User: What is the target, and where does the binder sit?

Advisor: It is a PAS domain-containing protein from Polyangiaceae, possibly just one domain of it. A small helical binder covers a hydrophobic patch formed by strands and the N-terminal segment, with charged residues at the rim. All structures and binding effects here are computed, with no experimental measurement behind them.

User: Here is the target: MSAAEFDGLHFGAIRLDRHGTVKAYNDWEAALARRDKGTVLGKNFFTDVAPCTDVAAFRGRLDRLALSGDKSYVFDFDFEFPWGKRKVRIRFLVESDDERWVFVTDVT

And the starting binder, our first incumbent: MSKELLLALAENLKDLSPEELVKSAKIIAKAFIKTNNKDDVDKDFKAFLHVVVESAKKGNNKEILKEFIKILKKYL

The predicted pose of the binder on its target:
């Protein structure tokens, strides 16, 4: 799928490398986070973009999933923004060590 | 696009409103058709889109997702 196709989806789609560097970030996620996706690409998702996710319950789960050889995992999480919290459902897909997907649906 | 990615994309559809589900499912299906050159794929997705429209009128996201994944698995 092209970047334009991902931008048409009604859910968040983020692709990370093994270090947490943002390689893809679609329009739905950018709108949820009120970010300019040009300022997000190439930054570290956990330390620079979404610091609330730099915890065992999020970053730790993704790291453990990548090590375990399992490919996917689903959980609910609260994203924290200056304008409030949003309850989201997170779906991880680890296609390879350097291709880690984070999908986001709004479940509030 | 890998098999795992297509199936993972489809799993997000269960959380969407019926209108959002139909729009996203069409994008995913078109991307899948682009990467496949089998005659039956196009026929099955046309039938699926009919089911999606009818099921969306009834608000039955679980049945829509079930049929979508069934078609994807048939051709993956």
């Amino acid at each position: 799928m092209s970047a334009a196709e991902f931008d048409g989806l009604h859910f968040g789609a983020i692709r990370l490398d093994r270090h947490g560097t943002v390689k893809a970030y679609n329009d739905w996620e950018a709108a949820l986070a009120r970010r300019d996706k040009g300022t997000v690409l190439g930054k570290n998702f956990f330390t620079d973009v979404a610091p609330c996710t730099d915890v065992a319950a999020f970053r730790g789960r993704l790291d453990r999933l990548a090590l375990s050889g399992d490919k996917s995992y689903v959980f609910d999480f609260d994203f924290e923004f200056p304008w409030g919290k949003r309850k989201v459902r997170i779906r991880f897909l680890v296609e390879s060590d350097d291709e880690r997907w984070v999908f986001v649906t709004d479940v509030t | 696009m890998s098999k795992e990615l297509l199936l993972a994309l489809a799993e997000n559809l269960k959380d969407l409103s019926p209108e959002e589900l139909v729009k996203s499912a069409k994008i995913i299906a078109k991307a899948f058709i682009k990467t496949n050159n089998k005659d039956d794929v196009d026929k099955d997705f046309k039938a699926f889109l009919h089911v999606v429209v009818e099921s969306a009128k009834k608000g039955n996201n679980k049945e829509i997702l079930k049929e979508f994944i069934k078609i994807l698995k048939k051709y993956l």

What does L16K with E20K do?

Advisor: Binder Leu16, in a loop, rests on target His10 and Phe11, while Glu20 in helix 2 touches that histidine. Predicted affinity falls sharply. Lys16 hydrogen-bonds to the His10 backbone but leaves Phe11, and binder Asp15 loses its salt bridge to target Arg91. Charge may be a poor substitute for leucine's packing.

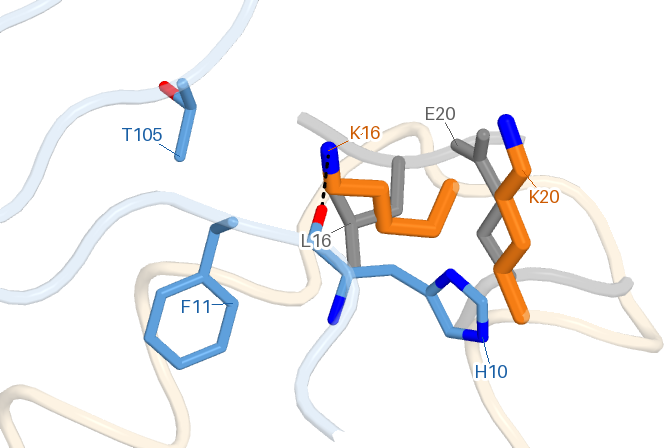
L16K and E20K near target His10, Phe11 and Thr105, with old side chains gray, new ones orange and target residues blue. The close-ups each come from a single predicted structure, whose polar contacts are dashed; the discussion ignores those that don't recur across predictions.

User: And M1V with S24Y?

Advisor: The binder's Met1 touches the target's Met1, and Ser24 in helix 2 hydrogen-bonds to the target's His10 backbone. Predicted affinity falls steeply, and no reliable binding arrangement emerges. Tyrosine may be too bulky so near the target's backbone.

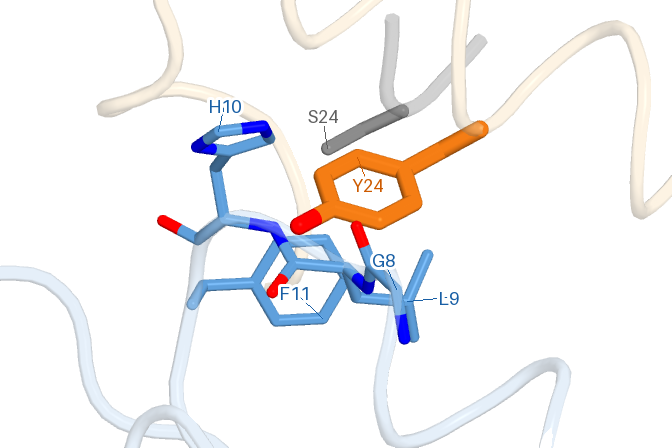
S24Y, overlaid on the earlier design's pose, beside target Gly8, Leu9, His10 and Phe11.

User: What about N12V with S24D?

Advisor: Alongside that serine swap, this replaces Asn12 in helix 1, which touches target Phe11, Phe103 and Thr105 and hydrogen-bonds to Arg91. Predicted affinity holds about level, so the incumbent stays. Val12 retains only the phenylalanines, while Asp24 keeps the backbone bond and adds another to target His10. Gains and losses may cancel.

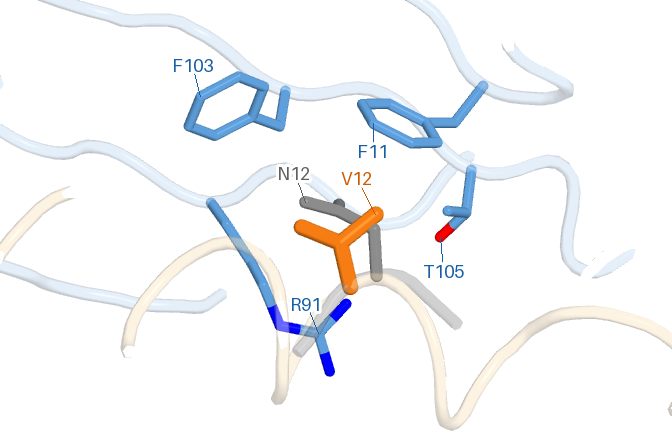
N12V among target Phe11, Arg91, Phe103 and Thr105.

User: L5M and L16A?

Advisor: Leu5 in helix 1 lies against target Leu93 and Trp101, and Leu16 covers target His10 and Phe11. There is a large fall in predicted affinity. Met5 additionally reaches target Phe103, but Ala16 has no lasting contact, which probably outweighs that gain.

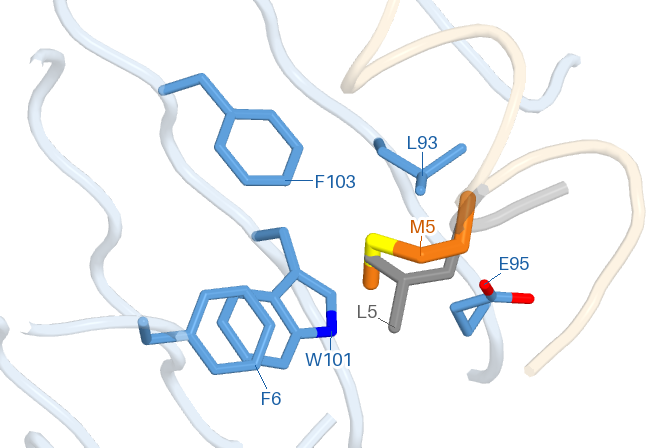
L5M with target Phe6, Leu93, Glu95, Trp101 and Phe103.

User: How does E20M with I27L fare?

Advisor: In helix 2, Glu20 touches target His10, and Ile27 spans target Glu5, Gly8 and Leu9. Predicted affinity falls. Met20 keeps the histidine, but Leu27 meets only the glycine, suggesting that isoleucine's branching fits better.

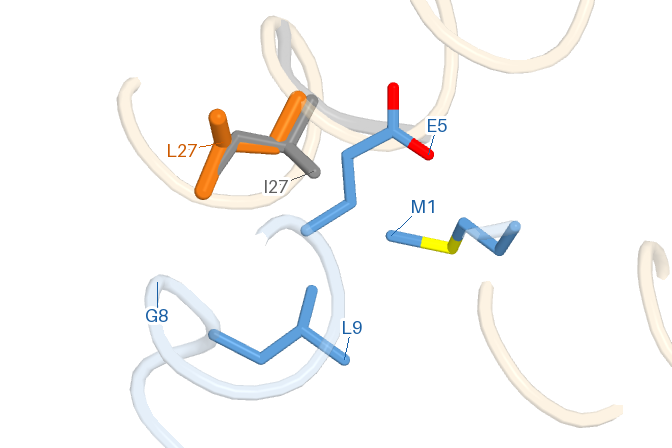
I27L near target Met1, Glu5, Gly8 and Leu9.

User: Suppose we take N12S and L16N.

Advisor: Binder Asn12 and Leu16 both touch target Phe11, among other neighbours. This variant's predicted affinity falls. Ser12 holds only Phe11, while Asn16 leaves that ring and bonds to the target's His10 backbone. Thinner hydrophobic packing is a plausible cause.

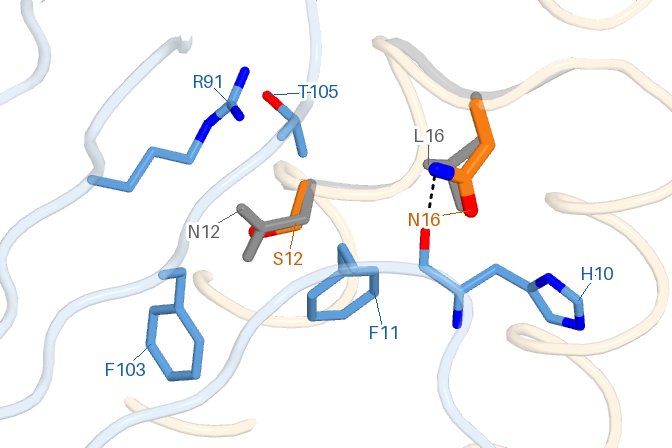
N12S and L16N with target His10, Phe11, Arg91, Phe103 and Thr105.

User: E11R with N12D?

Advisor: In helix 1, Glu11 grazes target Arg91, and Asn12 hydrogen-bonds to it. Predicted affinity falls a long way. Asp12 forms a salt bridge with Arg91 as binder Asp15 loses its own, and Arg11 lies against that same arginine. Repulsion, or an acid beside target Phe11, could be responsible.

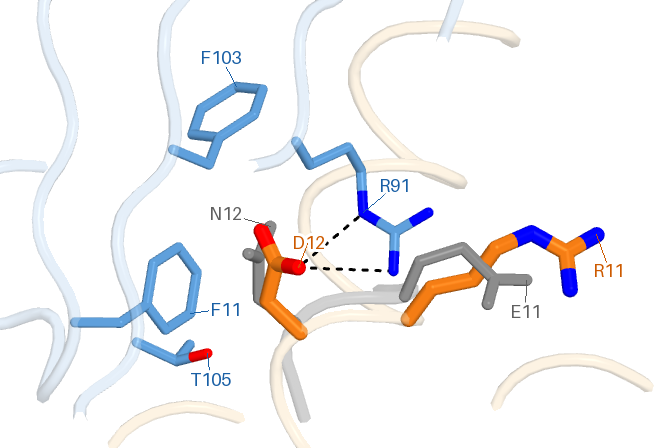
N12D and E11R near target Phe11, Arg91, Phe103 and Thr105.

User: And E20Q with I27K?

Advisor: These again replace the binder's Glu20, against target His10, and Ile27, against target Glu5, Gly8 and Leu9. Predicted affinity falls. Gln20 stays on the histidine, but Lys27 touches only Gly8 and forms no salt bridge with Glu5. Isoleucine's broader fit is probably missed.

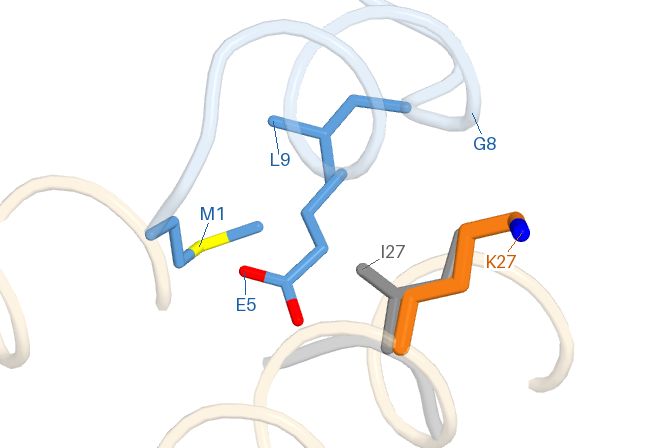
I27K beside target Met1, Glu5, Gly8 and Leu9.

User: What happens with L9F and K34E?

Advisor: Leu9 in helix 1 nestles among target Phe6, Phe11 and Phe103, and Lys34 in helix 2 pairs with target Glu5. Predicted affinity is essentially unchanged, leaving the incumbent in place. Phe9 also reaches target Met1, Leu9 and Trp101, but Glu34 gives up the salt bridge, perhaps offsetting the extra packing.

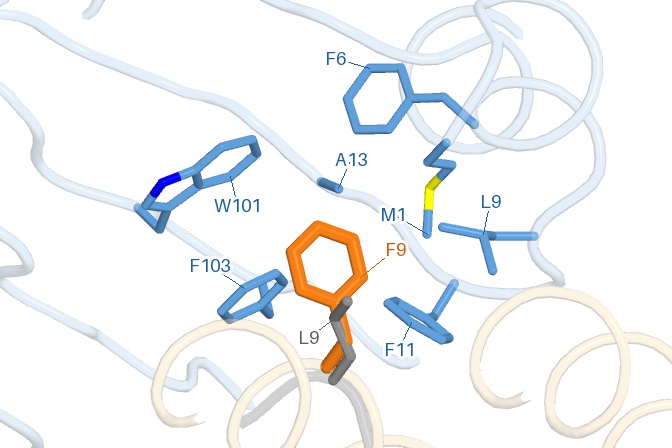
L9F among target Met1, Phe6, Leu9, Phe11, Ala13, Trp101 and Phe103.

User: L9M with N12I?

Advisor: Binder Leu9 and Asn12 share target Phe11 and Phe103, and the asparagine bonds to target Arg91. Here predicted affinity falls. Met9 trades target Phe6 for Met1, and Ile12 touches Arg91 without the hydrogen bond. The two new side chains may fit poorly together.

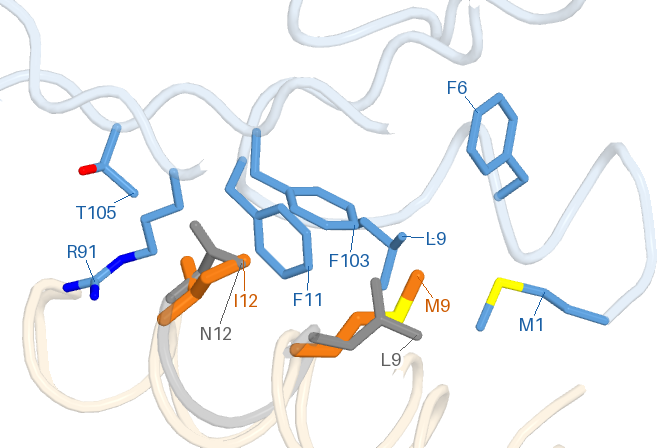
N12I and L9M with target Met1, Phe6, Leu9, Phe11, Arg91, Phe103 and Thr105.

User: E11D with L16K?

Advisor: Binder Glu11 only brushes target Arg91, whereas Leu16 lies on target His10 and Phe11. Predicted affinity falls heavily, and the binder's placement becomes uncertain. Lysine at 16, shared with an earlier variant, is the likelier cause.

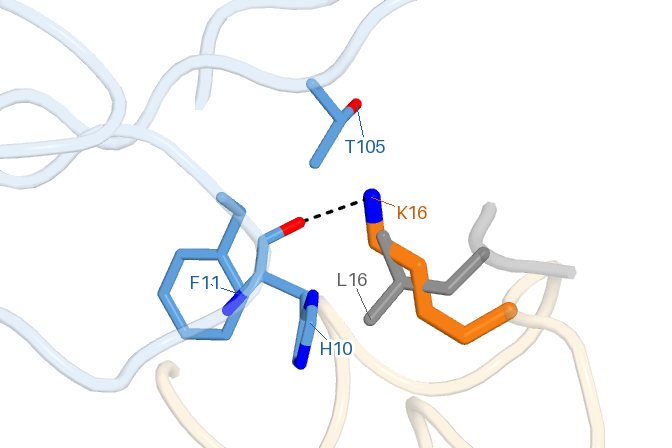
L16K near target His10, Phe11 and Thr105.

User: How about L5V and L9M?

Advisor: Binder Leu5 covers target Leu93 and Trp101, and binder Leu9 sits among the target's phenylalanines. Predicted affinity rises, making this the incumbent. Val5 keeps its partners and adds target Glu95; Met9 keeps the phenylalanines and adds target Leu9 and Trp101. Valine may leave room for flexible methionine to settle, though neither swap appears alone.

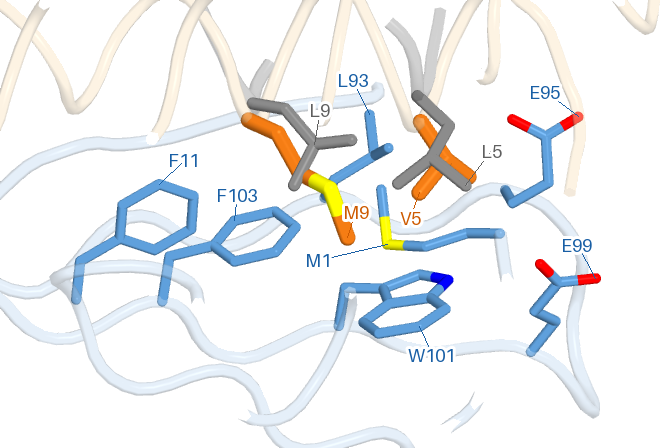
L9M and L5V with target Met1, Phe11, Leu93, Glu95, Glu99, Trp101 and Phe103.

User: From there, E20N and A31L?

Advisor: In helix 2, Glu20 touches target His10 and Ala31 touches target Met1. Predicted affinity falls. Asn20 gains a hydrogen bond to the histidine and Leu31 reaches target Glu5, but binder Met9 loses target Phe6 and Ile27 loses target Met1. The larger leucine may disturb nearby packing.

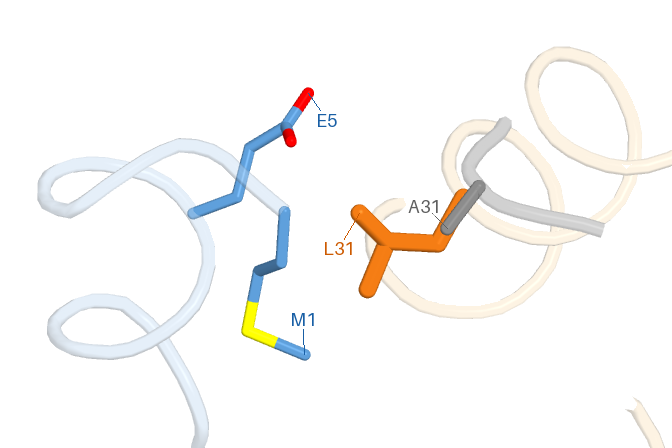
A31L beside target Met1 and Glu5.

User: N12A with V53D?

Advisor: Binder Asn12 now touches target Phe11 and Phe103 and bonds to Arg91; Val53 in helix 3 has no persistent target contact. Predicted affinity rises, and both swaps enter the incumbent. Ala12 touches only Phe11, while binder Asp15 regains its bridge to target Arg91 and reaches Val107. Alanine may stabilize the helix and free that arginine, though Asp53 could contribute indirectly.

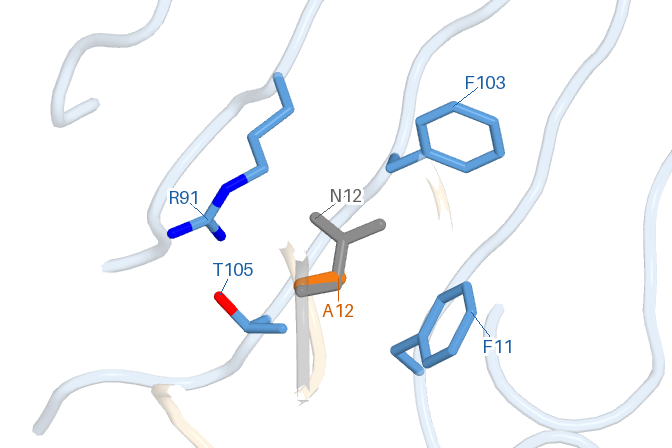
N12A with target Phe11, Arg91, Phe103 and Thr105.

User: What about A8E and V22L?

Advisor: Ala8 in helix 1 faces target Leu93 and Phe103, while Val22 in helix 2 makes no regular contact. The result is a fall in predicted affinity. Glu8 keeps the same neighbours, so the likely cost is a charge against hydrophobic surface.

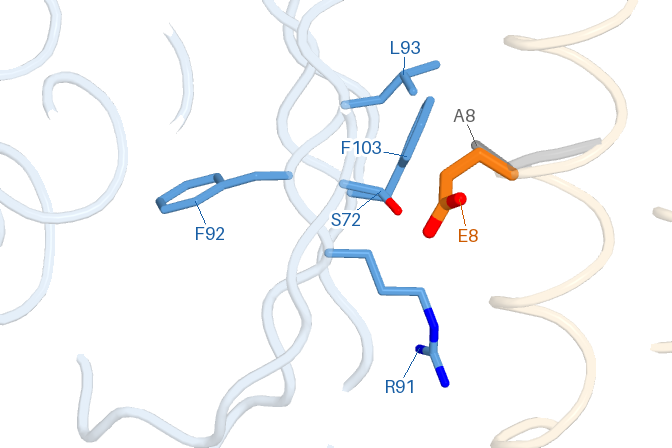
A8E near target Ser72, Arg91, Phe92, Leu93 and Phe103.

User: L6Y with L72F?

Advisor: Leu6 in helix 1 skims target Met1, and Leu72 in helix 4 is off the interface. Predicted affinity falls. Neither new ring gains a target contact, and binder Leu13 loses target Phe11. The added bulk might shift the helices, but the contacts leave the cause unclear.

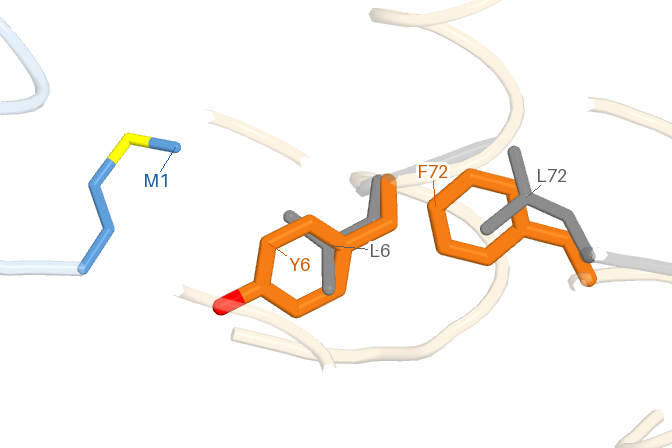
L6Y and L72F, with target Met1.

User: E4T and K14Q?

Advisor: Both sit near like charges in helix 1, Glu4 by target Glu95 and Lys14 by target Arg91. Predicted affinity barely moves, and the incumbent remains. Thr4 touches target Leu93 and Glu95, and Gln14 hardly meets Arg91. Those repulsions seem to cost little, perhaps because water screens them.

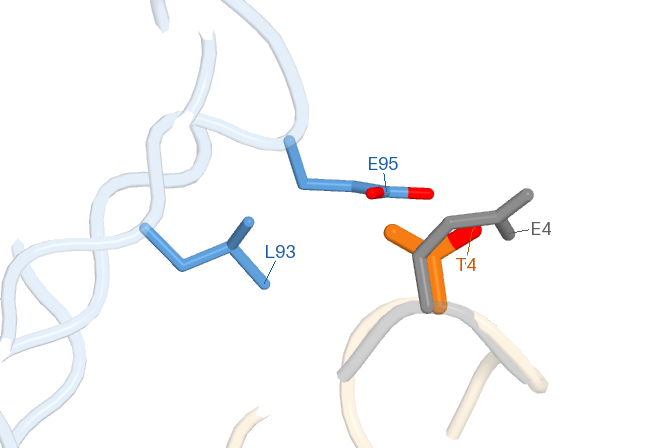
E4T beside target Leu93 and Glu95.

User: And K14E with D15L?

Advisor: Binder Lys14 lies near target Arg91, while Asp15 bridges to target Arg89 and Arg91, bonds to Thr105 and touches Val107. Predicted affinity stays about the same, so neither swap is kept. Glu14 takes over both salt bridges, and Leu15 rests on Arg89 and Val107. Moving the acid apparently compensates.

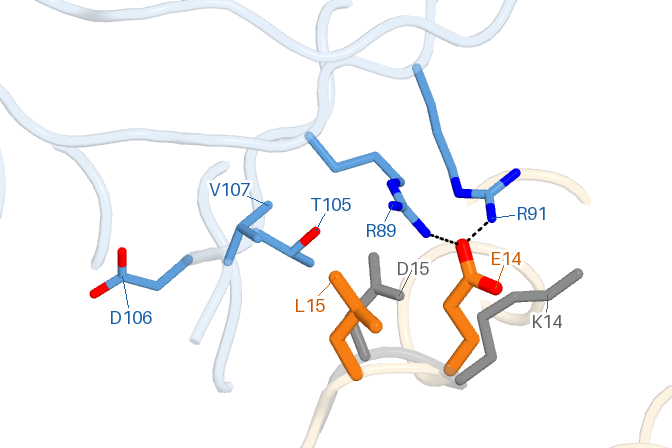
D15L and K14E with target Arg89, Arg91, Thr105, Asp106 and Val107.

User: Which design is best overall?

Advisor: The incumbent with L5V, L9M, N12A and V53D. Its predicted affinity is far above the start's, and its interface is modelled with confidence.

Its sequence is: MSKEVLLAMAEALKDLSPEELVKSAKIIAKAFIKTNNKDDVDKDFKAFLHVVDESAKKGNNKEILKEFIKILKKYL

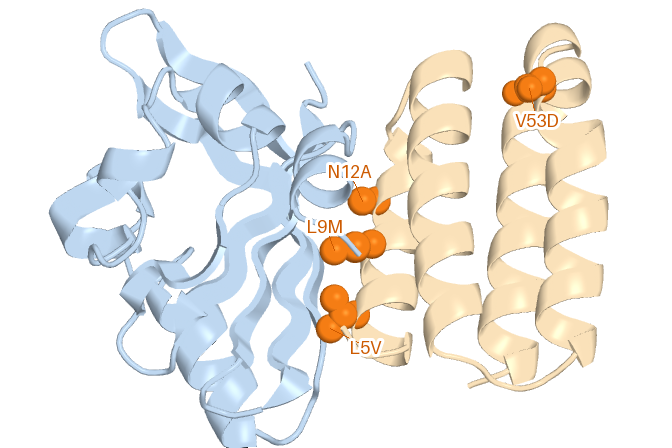
The final complex, target pale blue and binder pale orange, with side chains that differ from the start as orange spheres.

User: So what does this target want?

Advisor: The predictions favor a hydrophobic face on helix 1, with binder Val5, Ala8, Met9 and a small Ala12 covering target Phe6, Phe11, Leu93, Trp101 and Phe103. They also favor an acid at binder position 15, or possibly 14, facing target Arg89 and Arg91. Binder Leu16 and a compact hydrogen-bonding residue at 24 suit target His10, while Ile27 and Ala31 fit the target's N-terminal segment.

They disfavor charge at binder position 8, polar or tiny residues at 16, leucine or lysine at 27, and extra bulk at 24 or 31. Since every swap comes paired with another, these single-position preferences remain inferences.